Editing a nanobody against a Kocuria HTH HARE-type domain-containing protein

The target is an HTH HARE-type domain-containing protein from Kocuria.

Target sequence: MTSAQDIADWMIDRIRTEGRLSQDQAVQDIPETFGPEWVRTLENGHTGISKEVLAAFRKTHGGTVQWDRDRRFWSVRG

Starting nanobody, numbered sequentially along the chain: QVQLVESGGGLVQPGGSLRLSCAASGFTVSDSDMTWVRQAPGKGPEWIADIHKGRTSSRDDSTKGRFTISRDNAKNTLYLQMTSLKPEDTALYYCTALVRLSGSGNNYRLYRGPGTQVTVSS

A model of the two together, with the target as the first chain:
Amino acid sequence: MTSAQDIADWMIDRIRTEGRLSQDQAVQDIPETFGPEWVRTLENGHTGISKEVLAAFRKTHGGTVQWDRDRRFWSVRG
Amino acid sequence: QVQLVESGGGLVQPGGSLRLSCAASGFTVSDSDMTWVRQAPGKGPEWIADIHKGRTSSRDDSTKGRFTISRDNAKNTLYLQMTSLKPEDTALYYCTALVRLSGSGNNYRLYRGPGTQVTVSS
């Protein structure tokens, strides 16, 4: 059974292997990889990652990952 | 079994061009998200460009248009066309693929190849 922690671990693996993960890529790949329940349509019509996954992700990376607000991707802190 | 093998690297003068290849086996490239990444010694990986499954072109790249990702489904191969090469492009270049494993459900794994070295100038 997939947990929010499983998805957080997968996100971190992508970032550490590929150098970054964009929000667009995550919302396309997470439902295909783990099921559609882990993303949702936001009020503005965009797709977002569930709050449970994001909470696990922030806890797991512990500040070793940074968010680029303008380009909307996560990357390894330099 | 899934395998990615990069080729086409080498020594090139500044301003030169190279085309890198990532030959895939054990899966169909058009069914997978695929990415080019580079890593210089002592540095973290740097995303270059990716191409989503079912697409023929990328949406962005980290090189301000100097490098272009593409794929040839008939040859099951991903490419990176590099132009206007600079010494700071010197790195190990590798591809990754998010591949659906056989079996039921949403069972995917991220694979990476061993990489091909690109060295610009010296």

All structures and binding outcomes here are computed predictions, and none has been measured.

The first trial makes the edit Y108→L in the binder's CDR3. When it is introduced into the starting design, predicted binding is greatly improved. The tyrosine lies against target E32 and T33, whereas the leucine touches only E32. In CDR2, binder H52 loses its hydrogen bond and packing with target Q28, and binder K53 stops packing against target E32. These losses do not explain the gain, though a smaller side chain may let the loop settle more comfortably. Y108→L is carried forward.

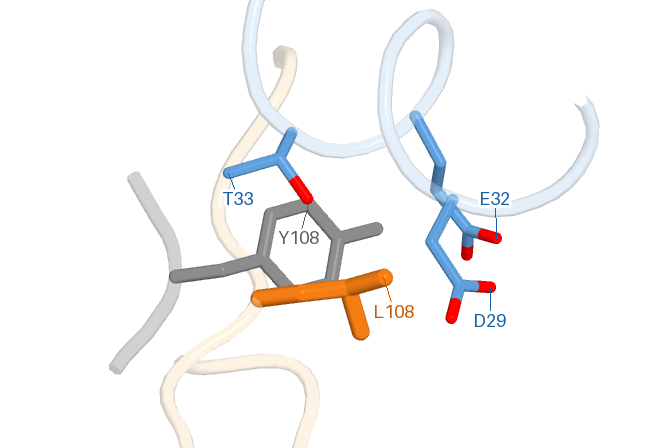
Y108→L beside target D29, E32 and T33, with the old side chain in gray, the new one in orange and the target's residues in blue. Each close-up shows one of several predicted models, with close polar atoms joined by dashes; only those that persist from model to model count as bonds in the text.

In the second trial, T35→K in CDR1 is predicted to render the binder less potent than the best design so far. The threonine rests against target E18 and forms a hydrogen bond with it. Lysine keeps the packing and makes a salt bridge to E18, but it also brings a positive charge close to target R14. That repulsion, or the difficulty of housing a long side chain, may outweigh the new ion pair. T35 stays.

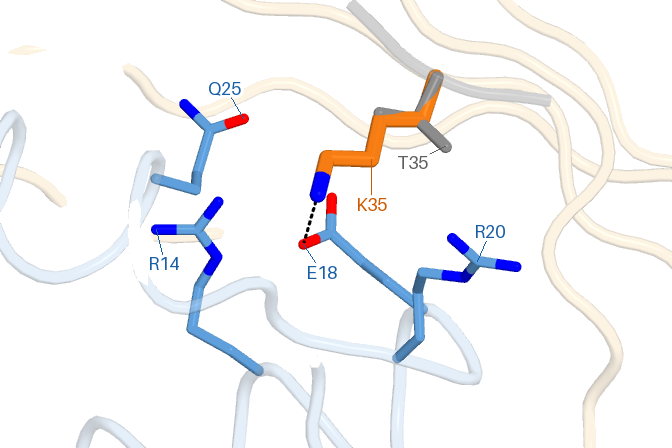
T35→K with target R14, E18, R20 and Q25.

The third trial tests T35→N, which by prediction may render the binder far less potent than the best design so far. Asparagine still forms a hydrogen bond to target E18 but no longer packs against it. Taken with the lysine result, this suggests that a polar partner for E18 is not enough, and that the compact, branched shape of threonine also matters. The edit is dropped.

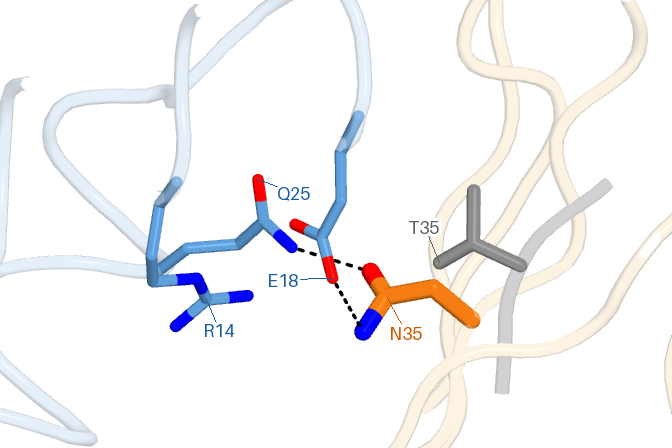
T35→N with target R14, E18 and Q25.

In the fourth trial, the binder bearing N106→Q/N107→A in CDR3 is expected to stick to the target about as well as the best design so far. Binder N106 lies against target E32, T33 and F34, while the glutamine finds no lasting contact. Next door, binder N107 only grazes target E32 and T33, and the alanine settles against T33. The loss and the gain may cancel, or both may count for little. Neither edit is kept.

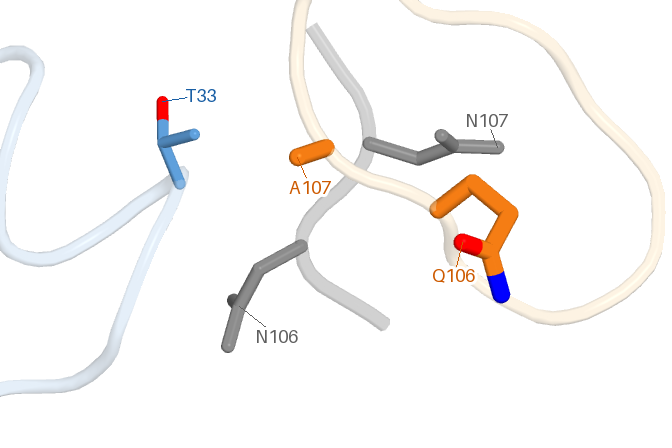
N106→Q/N107→A near target T33, with the old binder laid onto the new pose.

For the fifth trial's L98→I/N106→D, both in CDR3, the model expects binding to hold about level. Binder L98 touches target D29, whereas isoleucine leans on target R14, and binder L108 takes up the contact with D29. Aspartate at 106 gives up the packing against target E32, T33 and F34. That contact has again gone without a net penalty, so it may be dispensable, although the partner edit could be compensating. The pair is set aside.

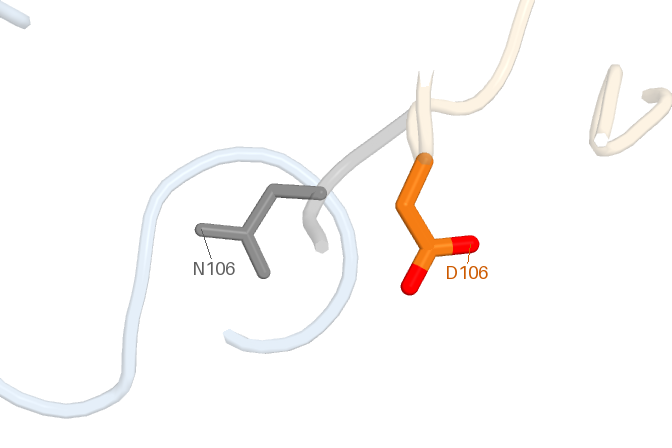
N106→D with the old binder laid onto the new pose and no target residue near enough to draw.

The sixth trial moves to CDR2 with T56→V. When it is introduced into the best design so far, predicted binding is greatly weakened. The threonine has no stable contact with the target, yet the valine variant cannot be placed on the target with confidence. The contacts offer no explanation. Valine replaces a hydroxyl with a methyl group, so one possibility is that the hydroxyl helps maintain the binder's own loop. T56 is retained.

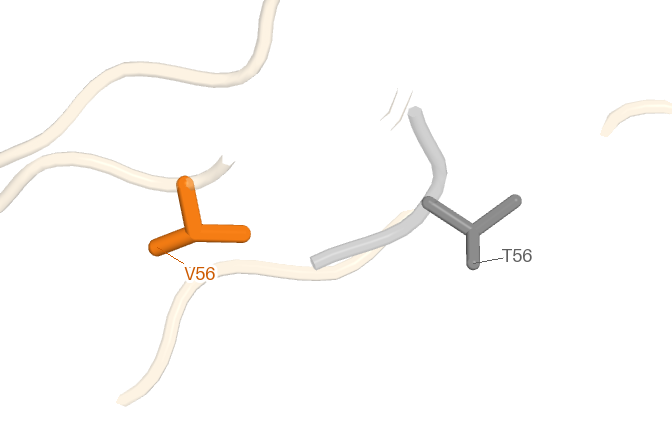
T56→V with the variant laid onto the earlier design's pose and no target residue near enough to draw.

In the seventh trial, L98→M is predicted to render the binder more potent. Where leucine touches target D29, methionine lies against target R14. Binder L108 gains packing against D29, and binder D33 gains a hydrogen bond to target Q28. An arginine has a hydrocarbon stem beneath its charged tip, and flexible, unbranched methionine may fit along it well. Isoleucine also reaches R14, with no net gain when paired with N106→D, so the quality of the fit may matter more than the contact alone. L98→M joins Y108→L in the best design so far.

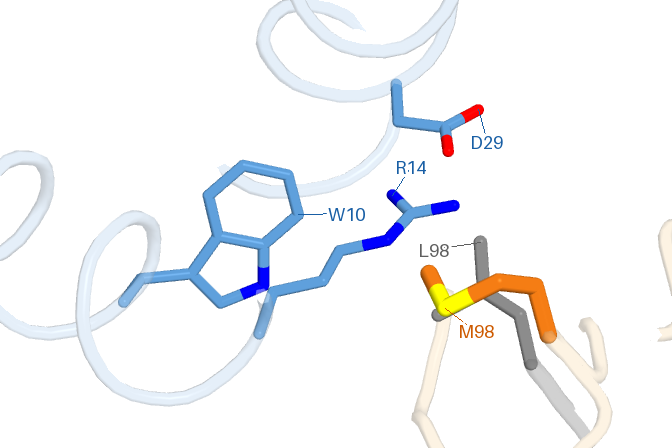
L98→M with target W10, R14 and D29.

The eighth trial combines CDR2 and CDR3 edits in D50→L/L108→H, which the prediction suggests may render the binder far less potent than the best design so far. Beforehand, binder D50 only brushes target Q25, and binder L108 rests against target D29 and E32. Afterward, no reliable arrangement of the complex emerges. Either removing the charge at 50 or putting a polar ring at 108 could be responsible, and the trial cannot separate them. Both edits are discarded.

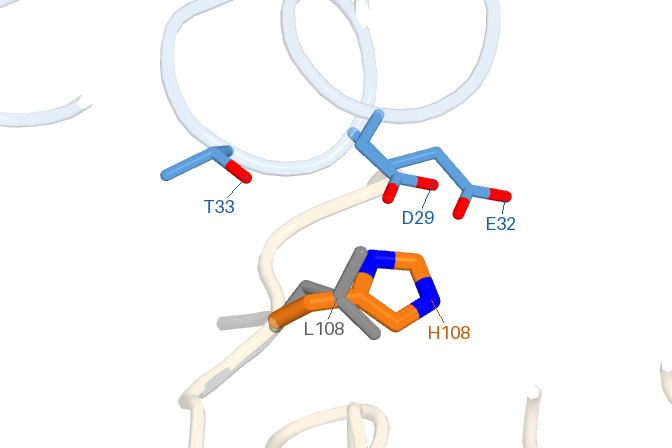
L108→H near target D29, E32 and T33, with the variant laid onto the earlier design's pose.

In the ninth trial, the binder bearing D33→R in CDR1 is expected to stick far worse than the best design so far. The aspartate forms a hydrogen bond to target Q28 but sits near the like charge of target D29. Reversing the charge looks helpful on paper, yet the arginine variant has no dependable placement on the target. Its length, or repulsion from nearby target R14, may be the obstacle. D33 stays.

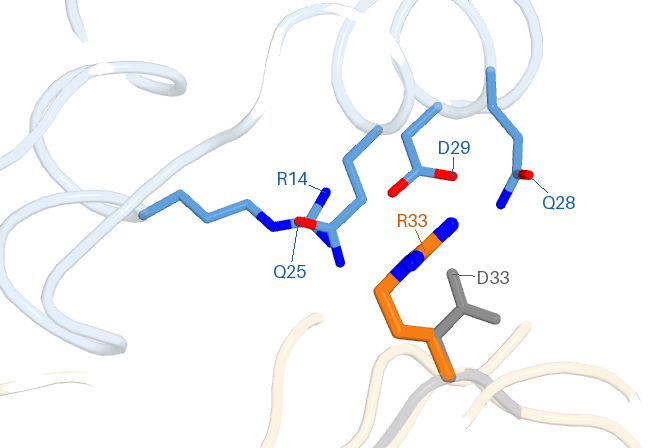
D33→R near target R14, Q25, Q28 and D29, with the variant laid onto the earlier design's pose.

For T96→F, the tenth trial's edit at the base of CDR3, the model expects binding to fall sharply. Threonine both packs against target E18 and forms a hydrogen bond with it. Phenylalanine touches target T17 and E18 but has no hydroxyl to offer. In the binder's framework, P45 loses target G19 and Y94 loses its hydrogen bond to the backbone of target T17, while binder D60 gains a salt bridge to target R20 and packing against target R71. The large ring appears to push the framework out of position, and the edit is dropped.

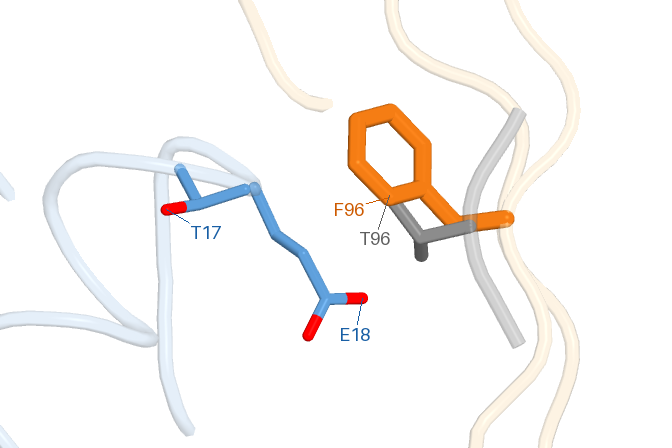
T96→F with target T17 and E18.

When T96→Q/N106→S is introduced in the eleventh trial, predicted binding is greatly weakened. In the best design so far, binder T96 engages target E18, and binder N106 lies against target E32 and T33. The variant's position is too uncertain for new contacts to be read. Earlier pairs that alter 106 are tolerated, so suspicion falls on the longer side chain at 96, but this trial does not isolate it. Neither edit is kept.

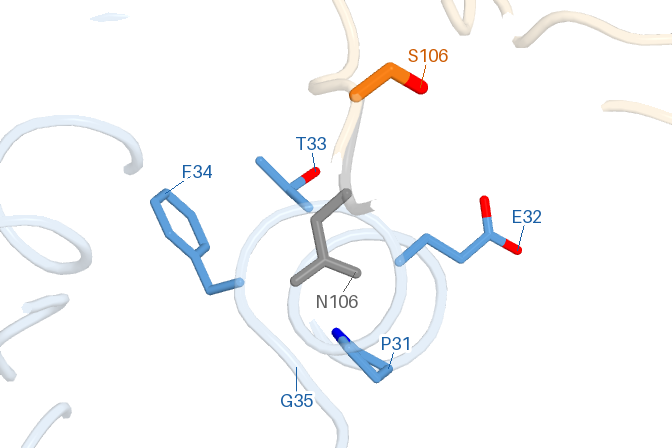
N106→S with target P31, E32, T33, F34 and G35.

In the twelfth trial, T96→G is predicted to render the binder less potent. With no side chain, glycine loses the hydrogen bond to target E18 and scarcely reaches that residue. Binder T35 picks up packing against E18, while binder D60 loses its salt bridge to target R71. The penalty is smaller than for phenylalanine, which suggests that a gap here is easier to bear than crowding, and that threonine is about the size the space allows. T96 remains.

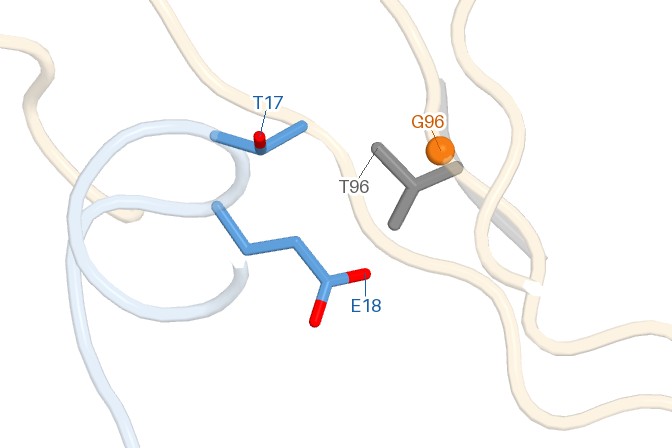
T96→G with target T17 and E18.

The thirteenth trial makes M98→D/L110→Y in CDR3, which as modelled may render the binder far less potent than the best design so far. Binder M98 lies against target R14, and binder L110 covers target R14, T17 and E18. With both replaced, the prediction settles on no convincing complex. Aspartate puts a short, charged group where a nonpolar one sat, and tyrosine adds bulk against the target helix, so either could do the damage. The pair is rejected.

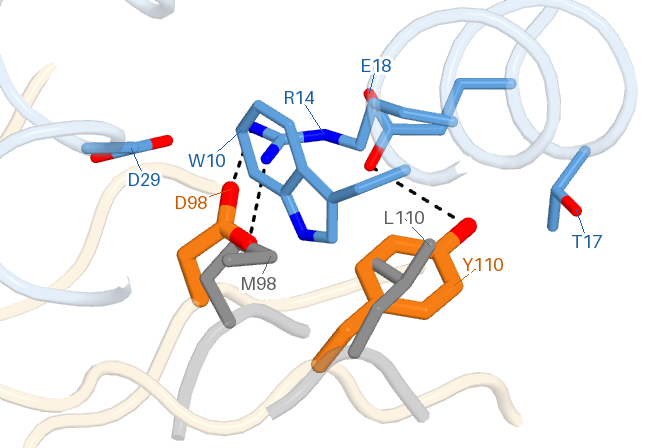
M98→D/L110→Y with target W10, R14, T17, E18 and D29.

In the fourteenth trial, the binder bearing N106→K/L110→P is expected to stick better than the best design so far. Lysine at 106 trades the packing against target E32 and T33 for glancing contact with target T2, T33 and F34. Proline at 110 keeps leucine's contacts with target R14 and T17 and touches D13 in place of E18.

The neighbors adjust as well. Binder L108 gains a backbone hydrogen bond to target W10, binder M98 reaches target E18, and binder T96 reaches target T17. The hydrogen bonds from binder D33 to target Q28 and from binder T96 to target E18 are lost. Proline restricts the backbone and may hold CDR3 in a shape that suits the helix, but neither edit is tested alone, so the credit belongs to the pair. Both are carried forward.

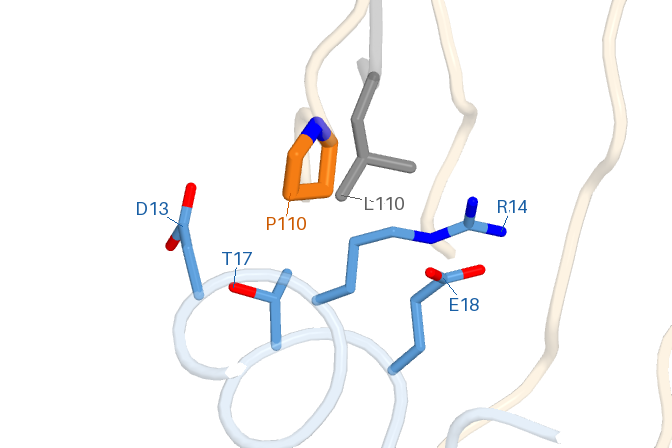
L110→P with target D13, R14, T17 and E18.

For M98→W in the fifteenth trial, the model expects binding to fall steeply. Methionine now lies against target R14 and E18. Tryptophan packs with target W10 and R14 and forms a hydrogen bond to E18. Binder D33 gains a salt bridge to R14, and binder D50 and T96 gain hydrogen bonds to target Q25 and E18, respectively. However, binder P45 comes away from target R16, G19 and V76. The bulky ring may tilt the binder off this framework contact, at a cost the new polar bonds cannot repay. M98 stays.

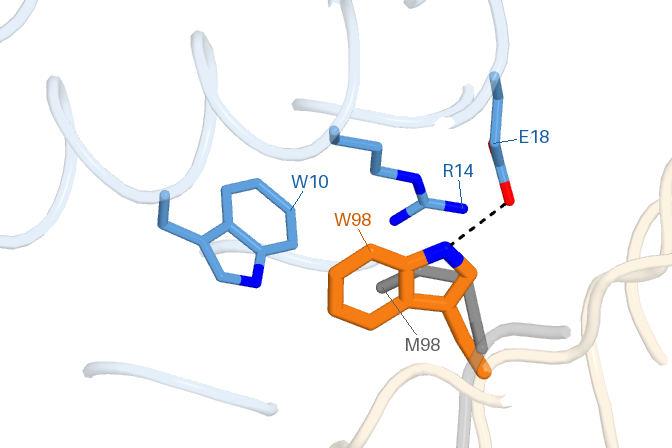
M98→W with target W10, R14 and E18.

When R100→S is introduced into CDR3 in the sixteenth trial, predicted binding is left essentially unchanged. The arginine forms a salt bridge with target E32, whereas serine makes no persistent contact, and binder M98 gains packing against target W10. Salt bridges open to water often contribute little, which may be the case here, or the new packing may make up the difference. The edit is not adopted.

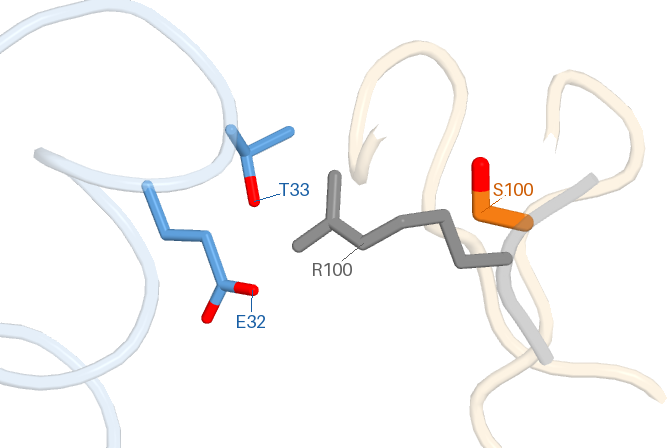
R100→S with target E32 and T33.

In the seventeenth trial, M98→Y is predicted to render the binder far less potent. Tyrosine keeps methionine's contact with target R14 but not with E18, and binder T35 loses its hydrogen bond to E18. Binder P45 shifts from target R16 and G19 to T17, while binder D33 and D50 gain hydrogen bonds to target Q28 and Q25, respectively. As with tryptophan, an aromatic ring at 98 seems to buy polar contacts at the price of displacing the framework. The edit is dropped.

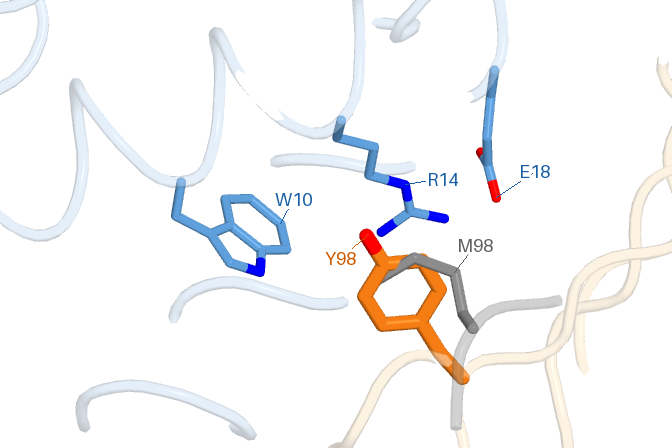
M98→Y with target W10, R14 and E18.

The eighteenth trial tests D33→N, which by prediction may render the binder far less potent than the best design so far. Asparagine removes the like-charge pairing with target D29 and only skims target R14, E18 and Q25, while binder D50 gains a salt bridge to target R20. These contacts do not account for so large a loss. Since both arginine and the similarly sized asparagine fare badly, the negative charge itself may be useful, perhaps through attraction to target R14. D33 is retained.

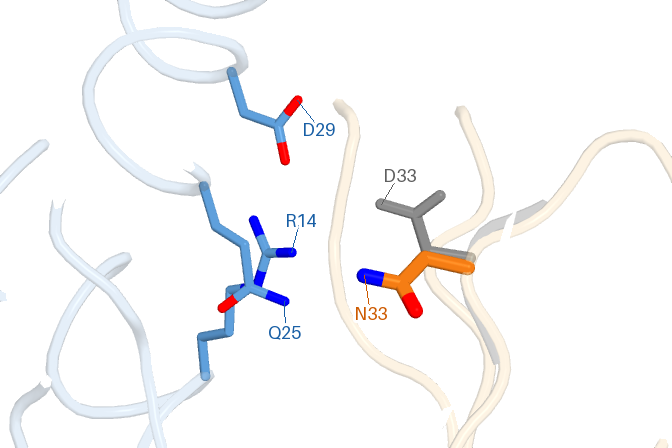
D33→N with target R14, Q25 and D29.

The best design overall carries L98→M/N106→K/Y108→L/L110→P. It is predicted to bind far better than the starting nanobody, and its interface is modelled with confidence.

Final sequence: QVQLVESGGGLVQPGGSLRLSCAASGFTVSDSDMTWVRQAPGKGPEWIADIHKGRTSSRDDSTKGRFTISRDNAKNTLYLQMTSLKPEDTALYYCTAMVRLSGSGKNLRPYRGPGTQVTVSS

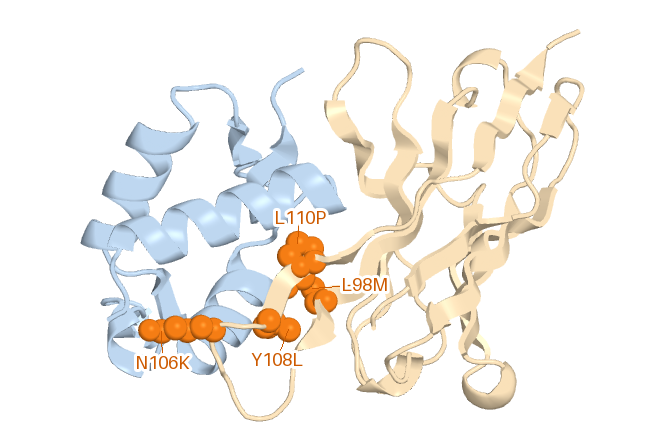
The whole final complex, with the target in pale blue, the binder in pale orange and the side chains that differ from the start as orange spheres.

The predictions favor a binder that fits closely around the target helix from W10 to E18 and the loop just after it. Near target E18 they favor small, branched threonines at binder 35 and 96, the first for a hydrogen bond and the second for packing. They prefer flexible, nonpolar methionine at binder 98 against target R14 and E18, and leucine over tyrosine at binder 108 beside target D29. Proline at binder 110, against target D13, R14 and T17, is favored together with lysine at 106. The framework completes the interface, with binder V37 on target E18, binder P45 on target R16, G19 and V76, binder W47 on target G19 and R20, and binder Y94 and R112 at target T17.

The predictions also favor keeping binder D33 and T56, although their contacts do not show why, and they allow more freedom at binder 100, 106 and 107. They disfavor lysine or asparagine at 35, glycine at 96, and aromatic rings at 96 or 98, where the extra bulk appears to unseat the framework even as new hydrogen bonds or salt bridges form.